Engineer: The target is a DUF148 domain-containing protein from Ascaris lumbricoides, and the binder is a nanobody, numbered sequentially along its chain.

Target: MIESLNEAISQSSLSTEAKDAFNHLDEIASDQSQTFGDEMQKIASYMQSLPDETRQEMHEFAVNTIKSAIHNDN

Starting design: EVQLQASGGGLVQAGGSLRLSCAASGSISGSIRVAWYRQSPGKERELVAKSTLYRTYYADSVKGRFTISNDAAKNTVDLQMNSLKPEDTAVYYCNALLFIPDPLNDLFEDVWGQGTQVTVSS

This is the structural model for those sequences.
């Protein structure tokens, strides 16, 4: 059973590029010296710097992993 | 819309323990980061504990006494507070950075819960 996002990433068939991207997001989120707004800007900028294929892969993974928090358009 | 709900606050004597919980209306297990902040009267909100995908941080003032944990069965992120001191008295807030699928590449949303009061008497 996958109990957390980091376990889901580790067990996934995500590409090396996508796994590296999640590691970089973790580095941004772990920085204690930045302001709250700085964190969100760095994440947004980093995501935009990724190849479209990698960003789409991460998007699809997030949807599949967090589906209980996301409702279909019913 | 995802909302967070913090609970578990209360009045406790110094040396005592409390467990705070932060529940989301959706899954919190997909969060990139969760954090607990606290705010005492007249002071700015300060970071108490933060859990990211792979790392955990604690403020020096709480290190060794507080533990942040993920409870997937309850869909909560908890803060276990032991050896409480009067200076831990504050309103405690939870916060999460959530994955939000968005066709425009906005994959993350930062959300806050209502505060829960912790009061530690001497």
């Amino acid at each position: 059973m996958i109990e957390s996002l980091n376990e889901a990433i580790s067990q996934s068939s995500l590409s090396t590029e996508a796994k590296d991207a999640f590691n970089h997001l973790d580095e941004i989120a772990s920085d204690q010296s930045q302001t709250f707004g700085d964190e969100m800007q760095k994440i947004a900028s980093y995501m935009q710097s990724l190849p479209d294929e990698t960003r789409q892969e991460m998007h699809e993974f997030a949807v599949n992993t967090i589906k209980s928090a996301i409702h279909n358009d019913n | 819309e995802v909302q967070l709900q913090a609970s578990g606050g209360g009045l406790v004597q110094a040396g005592g323990s409390l467990r705070l919980s932060c529940a989301a209306s959706g899954s919190i297990s997909g969060s990139i980061r969760v954090a607990w902040y606290r705010q005492s009267p007249g002071k700015e909100r300060e970071l108490v504990a933060k859990s990211t995908l792979y790392r955990t941080y604690y403020a020096d003032s709480v290190k060794g006494r507080f533990t942040i944990s993920n409870d997937a069965a309850k869909n909560t992120v908890d803060l276990q507070m032991n050896s409480l001191k009067p200076e831990d008295t504050a309103v405690y807030y939870c916060n999460a950075l959530l994955f939000i699928p968005d066709p425009l590449n906005d994959l993350f949303e930062d959300v806050w819960g209502q505060g829960t009061q912790v009061t530690v008497s001497s």

How does it sit?

Analyst: All structures and binding effects here are computed predictions, not measurements. The target's site is mostly helical. The binder's CDR2 gathers around the target's Asp26, with hydrogen bonds from Thr52, Leu53 and Tyr54 and a salt bridge from Arg55. CDR3 covers hydrophobic target residues, including Phe22, Met40, Ile43 and Met47. In CDR1, Arg33 pairs with the target's Glu39.

Engineer: Evaluate Phe99→Trp/Asn105→Gly in CDR3: better binder, worse binder, or equivalent?

Analyst: A better binder, by prediction. Phe99 packs against the target's Phe22 and Ala62; tryptophan keeps both and adds Leu5, Met47 and Met58. Asn105 only grazes the target, and glycine makes no lasting contact. The larger ring plausibly fills a hydrophobic hollow, but this round cannot separate the two substitutions. Both carry forward, and each round builds on the best design so far.

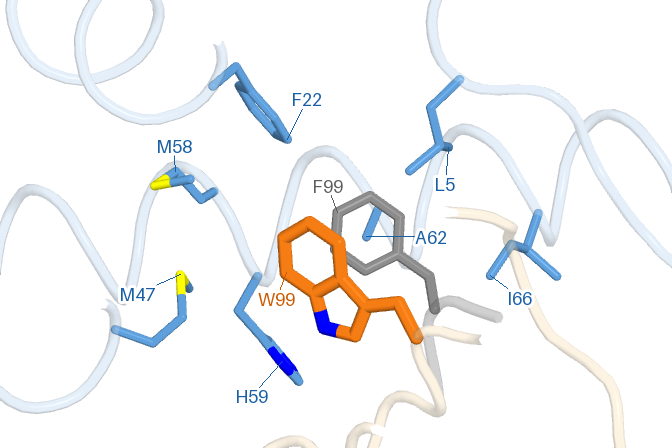
Phe99→Trp, with the old side chain gray, the new one orange, and target residues including Phe22, Met47 and Met58 blue. Here and below, any dashes link polar atoms that lie close in one sampled model; only those that persist from model to model count as bonds in the text.

Engineer: What happens to binding in the Asn95→Leu variant?

Analyst: It likely drops sharply. The binder's Asn95, at the base of CDR3, only brushes the target's Phe36, and with leucine the complex cannot be placed reliably. So slight a contact doesn't explain the loss.

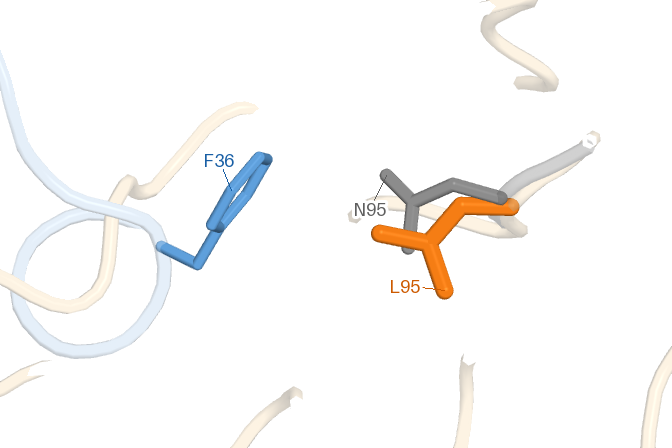
Asn95→Leu, laid onto the earlier design's pose, beside the target's Phe36.

Engineer: Tell me if Tyr54→Ile in CDR2 compromises binding.

Analyst: Yes, predicted binding is compromised. Isoleucine keeps the packing and backbone hydrogen bond with the target's Asp26 but loses Asn23, and the neighboring Leu53 loses its hydrogen bond to the target's Asn6. Tyrosine's broad ring probably covers this polar surface better, and it stays.

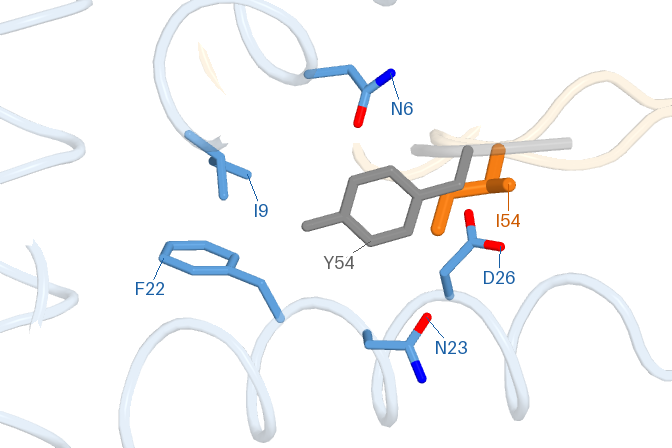
Tyr54→Ile with the target's Asn6, Asn23 and Asp26.

Engineer: Is binding lost with Ile32→His in CDR1?

Analyst: Yes, it is predicted to decline steeply. Ile32 lies in light contact with the target's Leu25, Ala29 and Ile43, while the histidine variant has no dependable pose. A polar ring may fit poorly in these hydrophobic surroundings, or may disturb the loop.

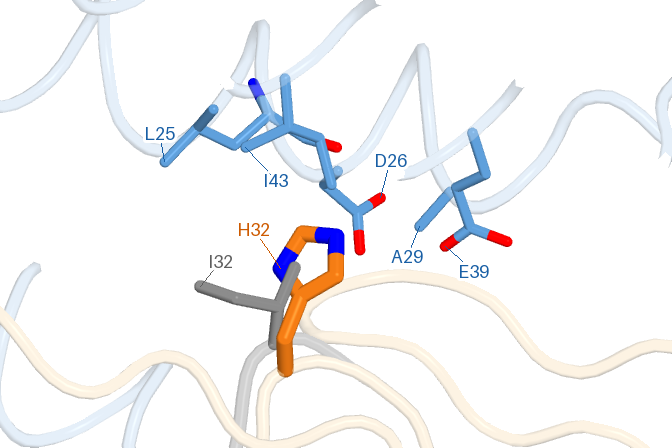
Ile32→His with the target's Leu25, Ala29 and Ile43.

Engineer: Evaluate Leu53→Ile in CDR2: better, worse, or equivalent?

Analyst: Predicted to be better, so it carries forward. Isoleucine keeps both contacts with the target's Asp26, but trades packing on Ile9 and Phe22 for Leu5 and Asn6, and drops the backbone hydrogen bond to Asn6. The binder's Pro101 gains the target's Ala62, while Trp99 loses Leu5 and Met47. This reshuffling doesn't clearly account for the gain.

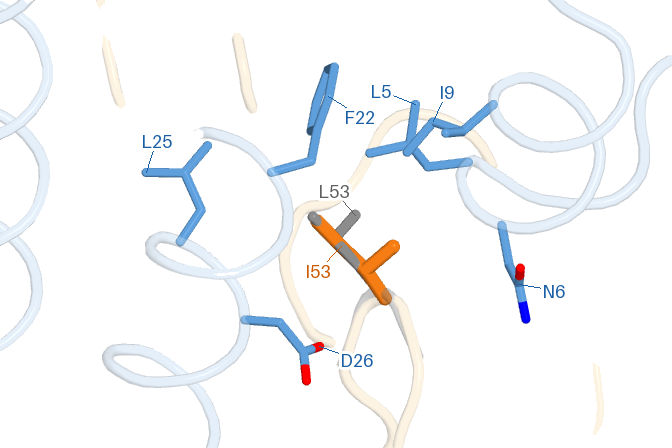
Leu53→Ile with the target's Leu5, Asn6, Ile9, Phe22 and Asp26.

Engineer: What happens to binding with Asp102→Pro in CDR3?

Analyst: It likely falls a long way. Proline packs against the target's His59, which aspartate hardly reaches. However, the binder's Asp106 loses its hydrogen bond and packing with His59, and Pro101 loses the target's Ala62. A second consecutive proline may force the loop into a less suitable shape.

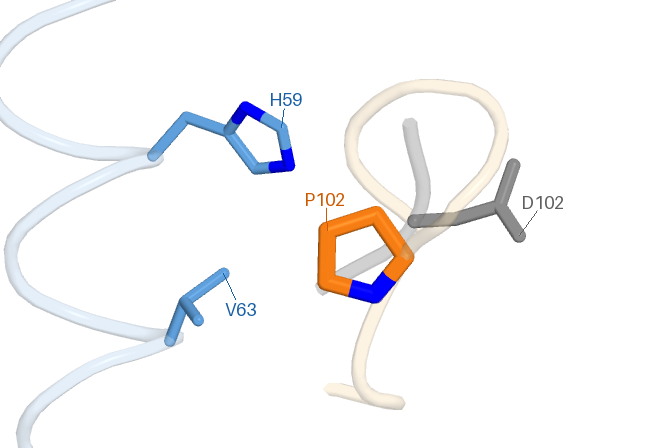
Asp102→Pro with the target's His59 and Val63.

Engineer: Tell me if Ser27→Gly in CDR1 compromises binding.

Analyst: No, predicted binding is intact, at about the same level. Serine rests on the target's Ala69, whereas glycine just skims Ile70. That small contact seems dispensable, but without a gain, serine stays.

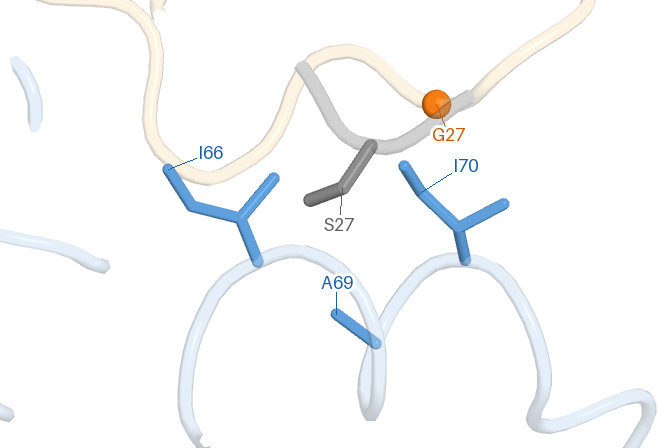
Ser27→Gly with the target's Ala69 and Ile70.

Engineer: Is binding lost with Tyr54→His?

Analyst: Yes, the prediction is a large decline. Histidine keeps the contacts with the target's Asp26 and replaces tyrosine's packing on Asn6 and Asn23 with hydrogen bonds. Together with the isoleucine result, this suggests that coverage by the larger ring matters more than added hydrogen bonds, which must compete with water.

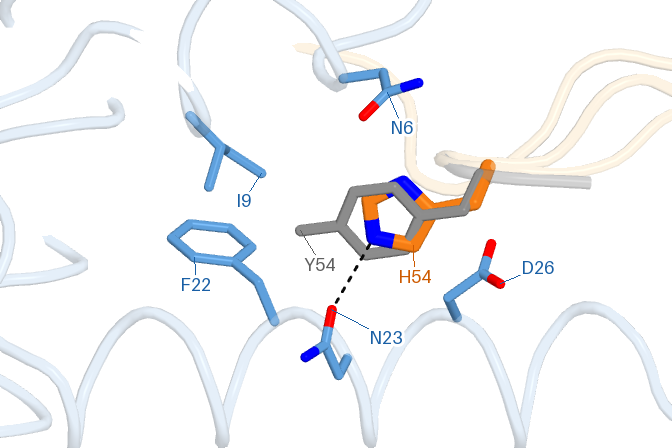
Tyr54→His with the target's Asn6, Asn23 and Asp26.

Engineer: Evaluate Asp110→Gly in CDR3.

Analyst: A worse binder, as modelled. Aspartate packs against the target's Met40, while glycine scarcely meets Met40 or Phe36, and the binder's Ile53 stops packing on the target's Asp26. Removing the side chain probably costs contact and may loosen the loop.

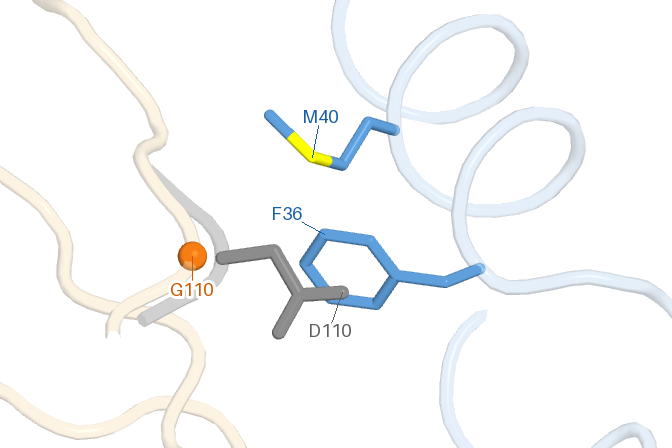
Asp110→Gly with the target's Phe36 and Met40.

Engineer: What happens to binding in the Tyr57→Gln variant, in CDR2?

Analyst: It likely stays put. Glutamine keeps tyrosine's packing on the target's Gln32 and adds hydrogen bonds to that residue and the backbone of Ser30. These may only repay the cost of displacing water. Tyrosine remains.

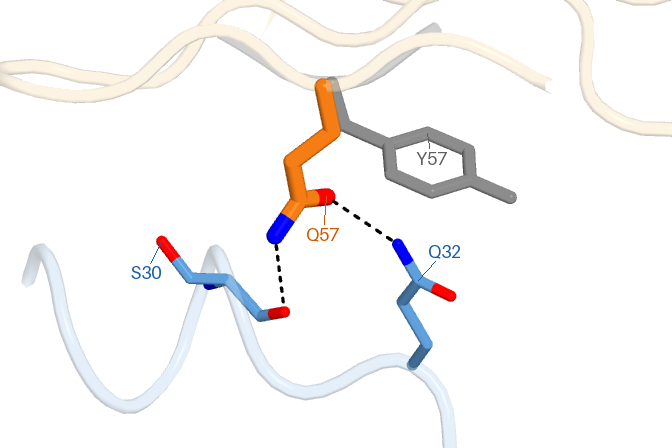
Tyr57→Gln with the target's Ser30 and Gln32.

Engineer: Tell me if Tyr57→Pro/Leu97→Gln compromises binding.

Analyst: Yes, severely, according to the prediction. Proline still packs on the target's Gln32 and adds Ser30. In CDR3, Leu97 packs on the target's Glu39 and Ile43, but glutamine makes only glancing contact with Met40 and Ile43. Lost hydrophobic packing and a backbone strained by proline are both possible causes, and neither is isolated.

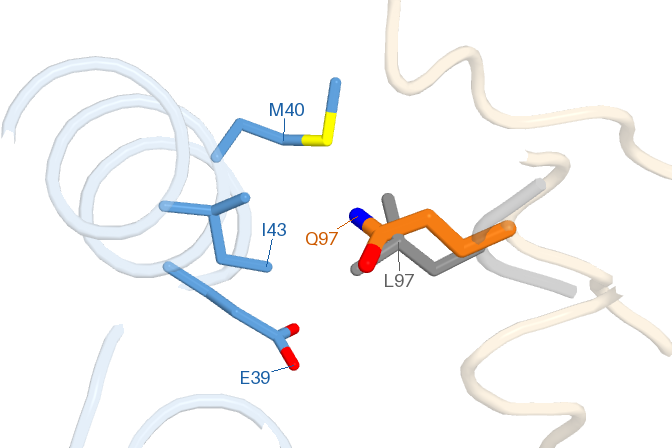
Leu97→Gln with the target's Glu39, Met40 and Ile43.

Engineer: Is binding lost with Leu97→Lys/Phe108→Val in CDR3?

Analyst: Yes, it is expected to decline heavily. Both original residues pack on the target's Ile43, with Phe108 also reaching Met47, and the variant yields no trustworthy pose. Adding a charge and shrinking a side chain could each harm this hydrophobic patch, so the blame cannot be assigned.

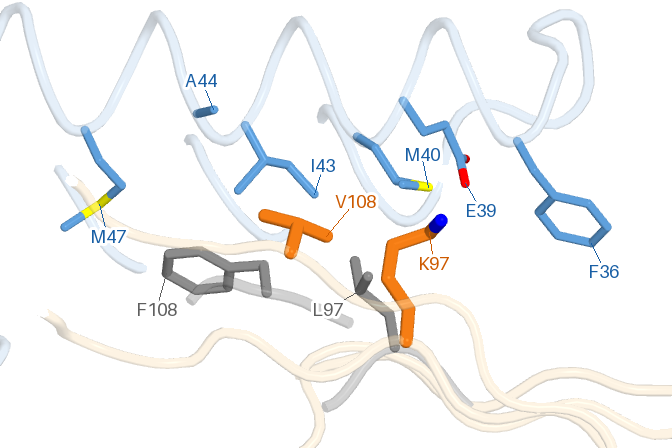
Leu97→Lys/Phe108→Val with the target's Glu39, Met40, Ile43 and Met47.

Engineer: Evaluate Gly30→Leu in CDR1: better, worse, or equivalent?

Analyst: Better in the prediction, and it joins the best design so far. Glycine barely reaches the target's Leu5 and Ile66, whereas leucine packs against Ala62, Thr65 and Ile66. The binder's Ile28 also gains the target's Ala69 and Ile70. Leucine appears to fill unused space and seat CDR1 along that helix.

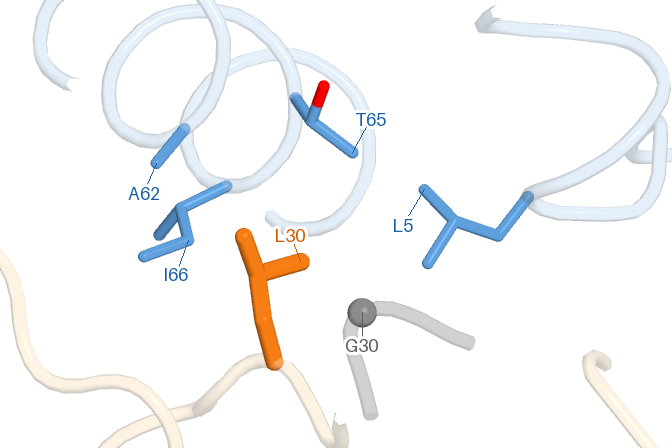
Gly30→Leu with the target's Ala62, Thr65 and Ile66.

Engineer: What happens to binding with Phe108→Thr?

Analyst: It likely goes down. Threonine keeps the target's Ile43 and picks up Met40 but loses Met47, and the binder's Leu97 also slips off Ile43. As the earlier variant containing valine hinted, this patch seems to favor a large hydrophobic side chain. Phenylalanine stays.

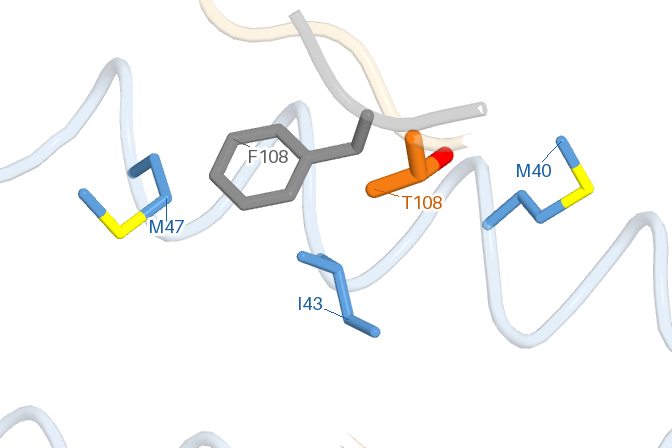
Phe108→Thr with the target's Met40, Ile43 and Met47.

Engineer: Tell me if Tyr57→Gln compromises binding now that Leu30 is present.

Analyst: No, predicted binding is again about level. Glutamine keeps the packing and makes the same hydrogen bonds to the target's Ser30 and Gln32, and the binder's Thr52 now contacts Ser30 too. The extra polar contacts still bring no clear benefit, so tyrosine is retained.

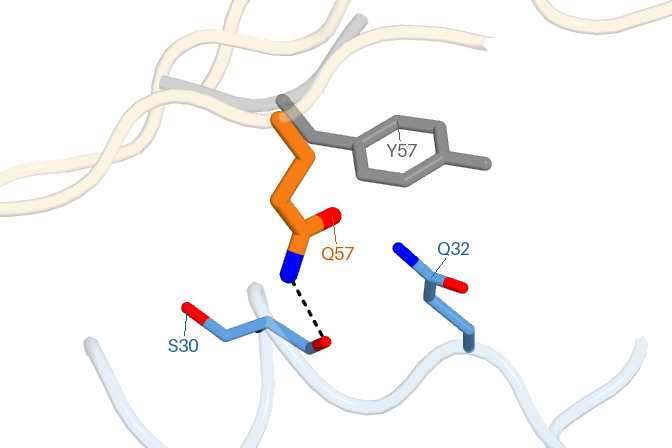
Tyr57→Gln beside the target's Ser30 and Gln32.

Engineer: Is binding lost with Pro101→His in CDR3?

Analyst: Yes, a large loss is predicted. Proline nestles against the target's Ala62, Val63 and Ile66, and histidine keeps only Val63. The compact ring probably both fits this helix face and holds the loop in shape.

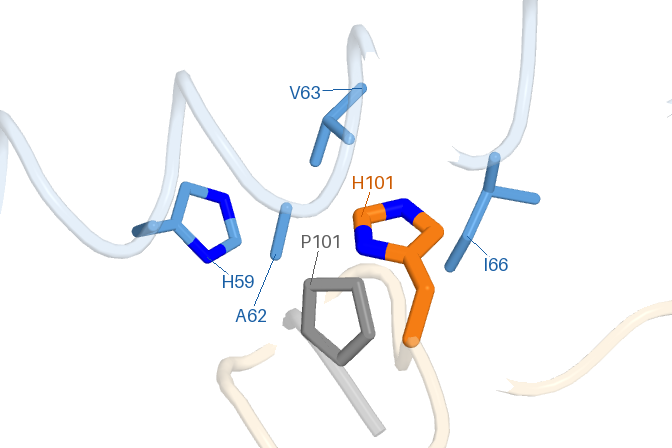
Pro101→His with the target's Ala62, Val63 and Ile66.

Engineer: Which design comes out best overall?

Analyst: The one carrying Gly30→Leu/Leu53→Ile/Phe99→Trp/Asn105→Gly. It is predicted to bind far better than the starting design, with a confidently modelled interface.

Final design: EVQLQASGGGLVQAGGSLRLSCAASGSISLSIRVAWYRQSPGKERELVAKSTIYRTYYADSVKGRFTISNDAAKNTVDLQMNSLKPEDTAVYYCNALLWIPDPLGDLFEDVWGQGTQVTVSS

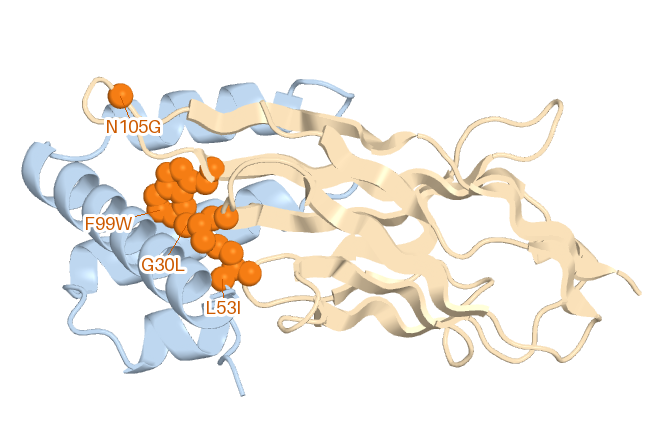
The whole final complex, with the target pale blue, the binder pale orange, and side chains that differ from the start as orange spheres.

Engineer: So what does this target want from a binder?

Analyst: The predictions favor well-fitted hydrophobic side chains. The binder's Leu30 and Pro101 cover the target helix around Ala62 and Ile66. Trp99 spans the target's Phe22, Met58 and Ala62, although it is only tested alongside Gly105. Leu97 and a bulky Phe108 cover the target's patch around Ile43.

In CDR2, they favor isoleucine at 53 and tyrosine at 54, within the network holding the target's Asp26. The salt bridges from Arg55 to that aspartate and from Arg33 to the target's Glu39 persist, but go untested. Binder position 27 tolerates glycine, and 57 tolerates glutamine.

The predictions argue against shrinking binder residues 54, 108 or 110, and against histidine at 32 or 101, leucine at 95 and proline at 102. Extra hydrogen bonds alone bring no predicted gain at either 54 or 57.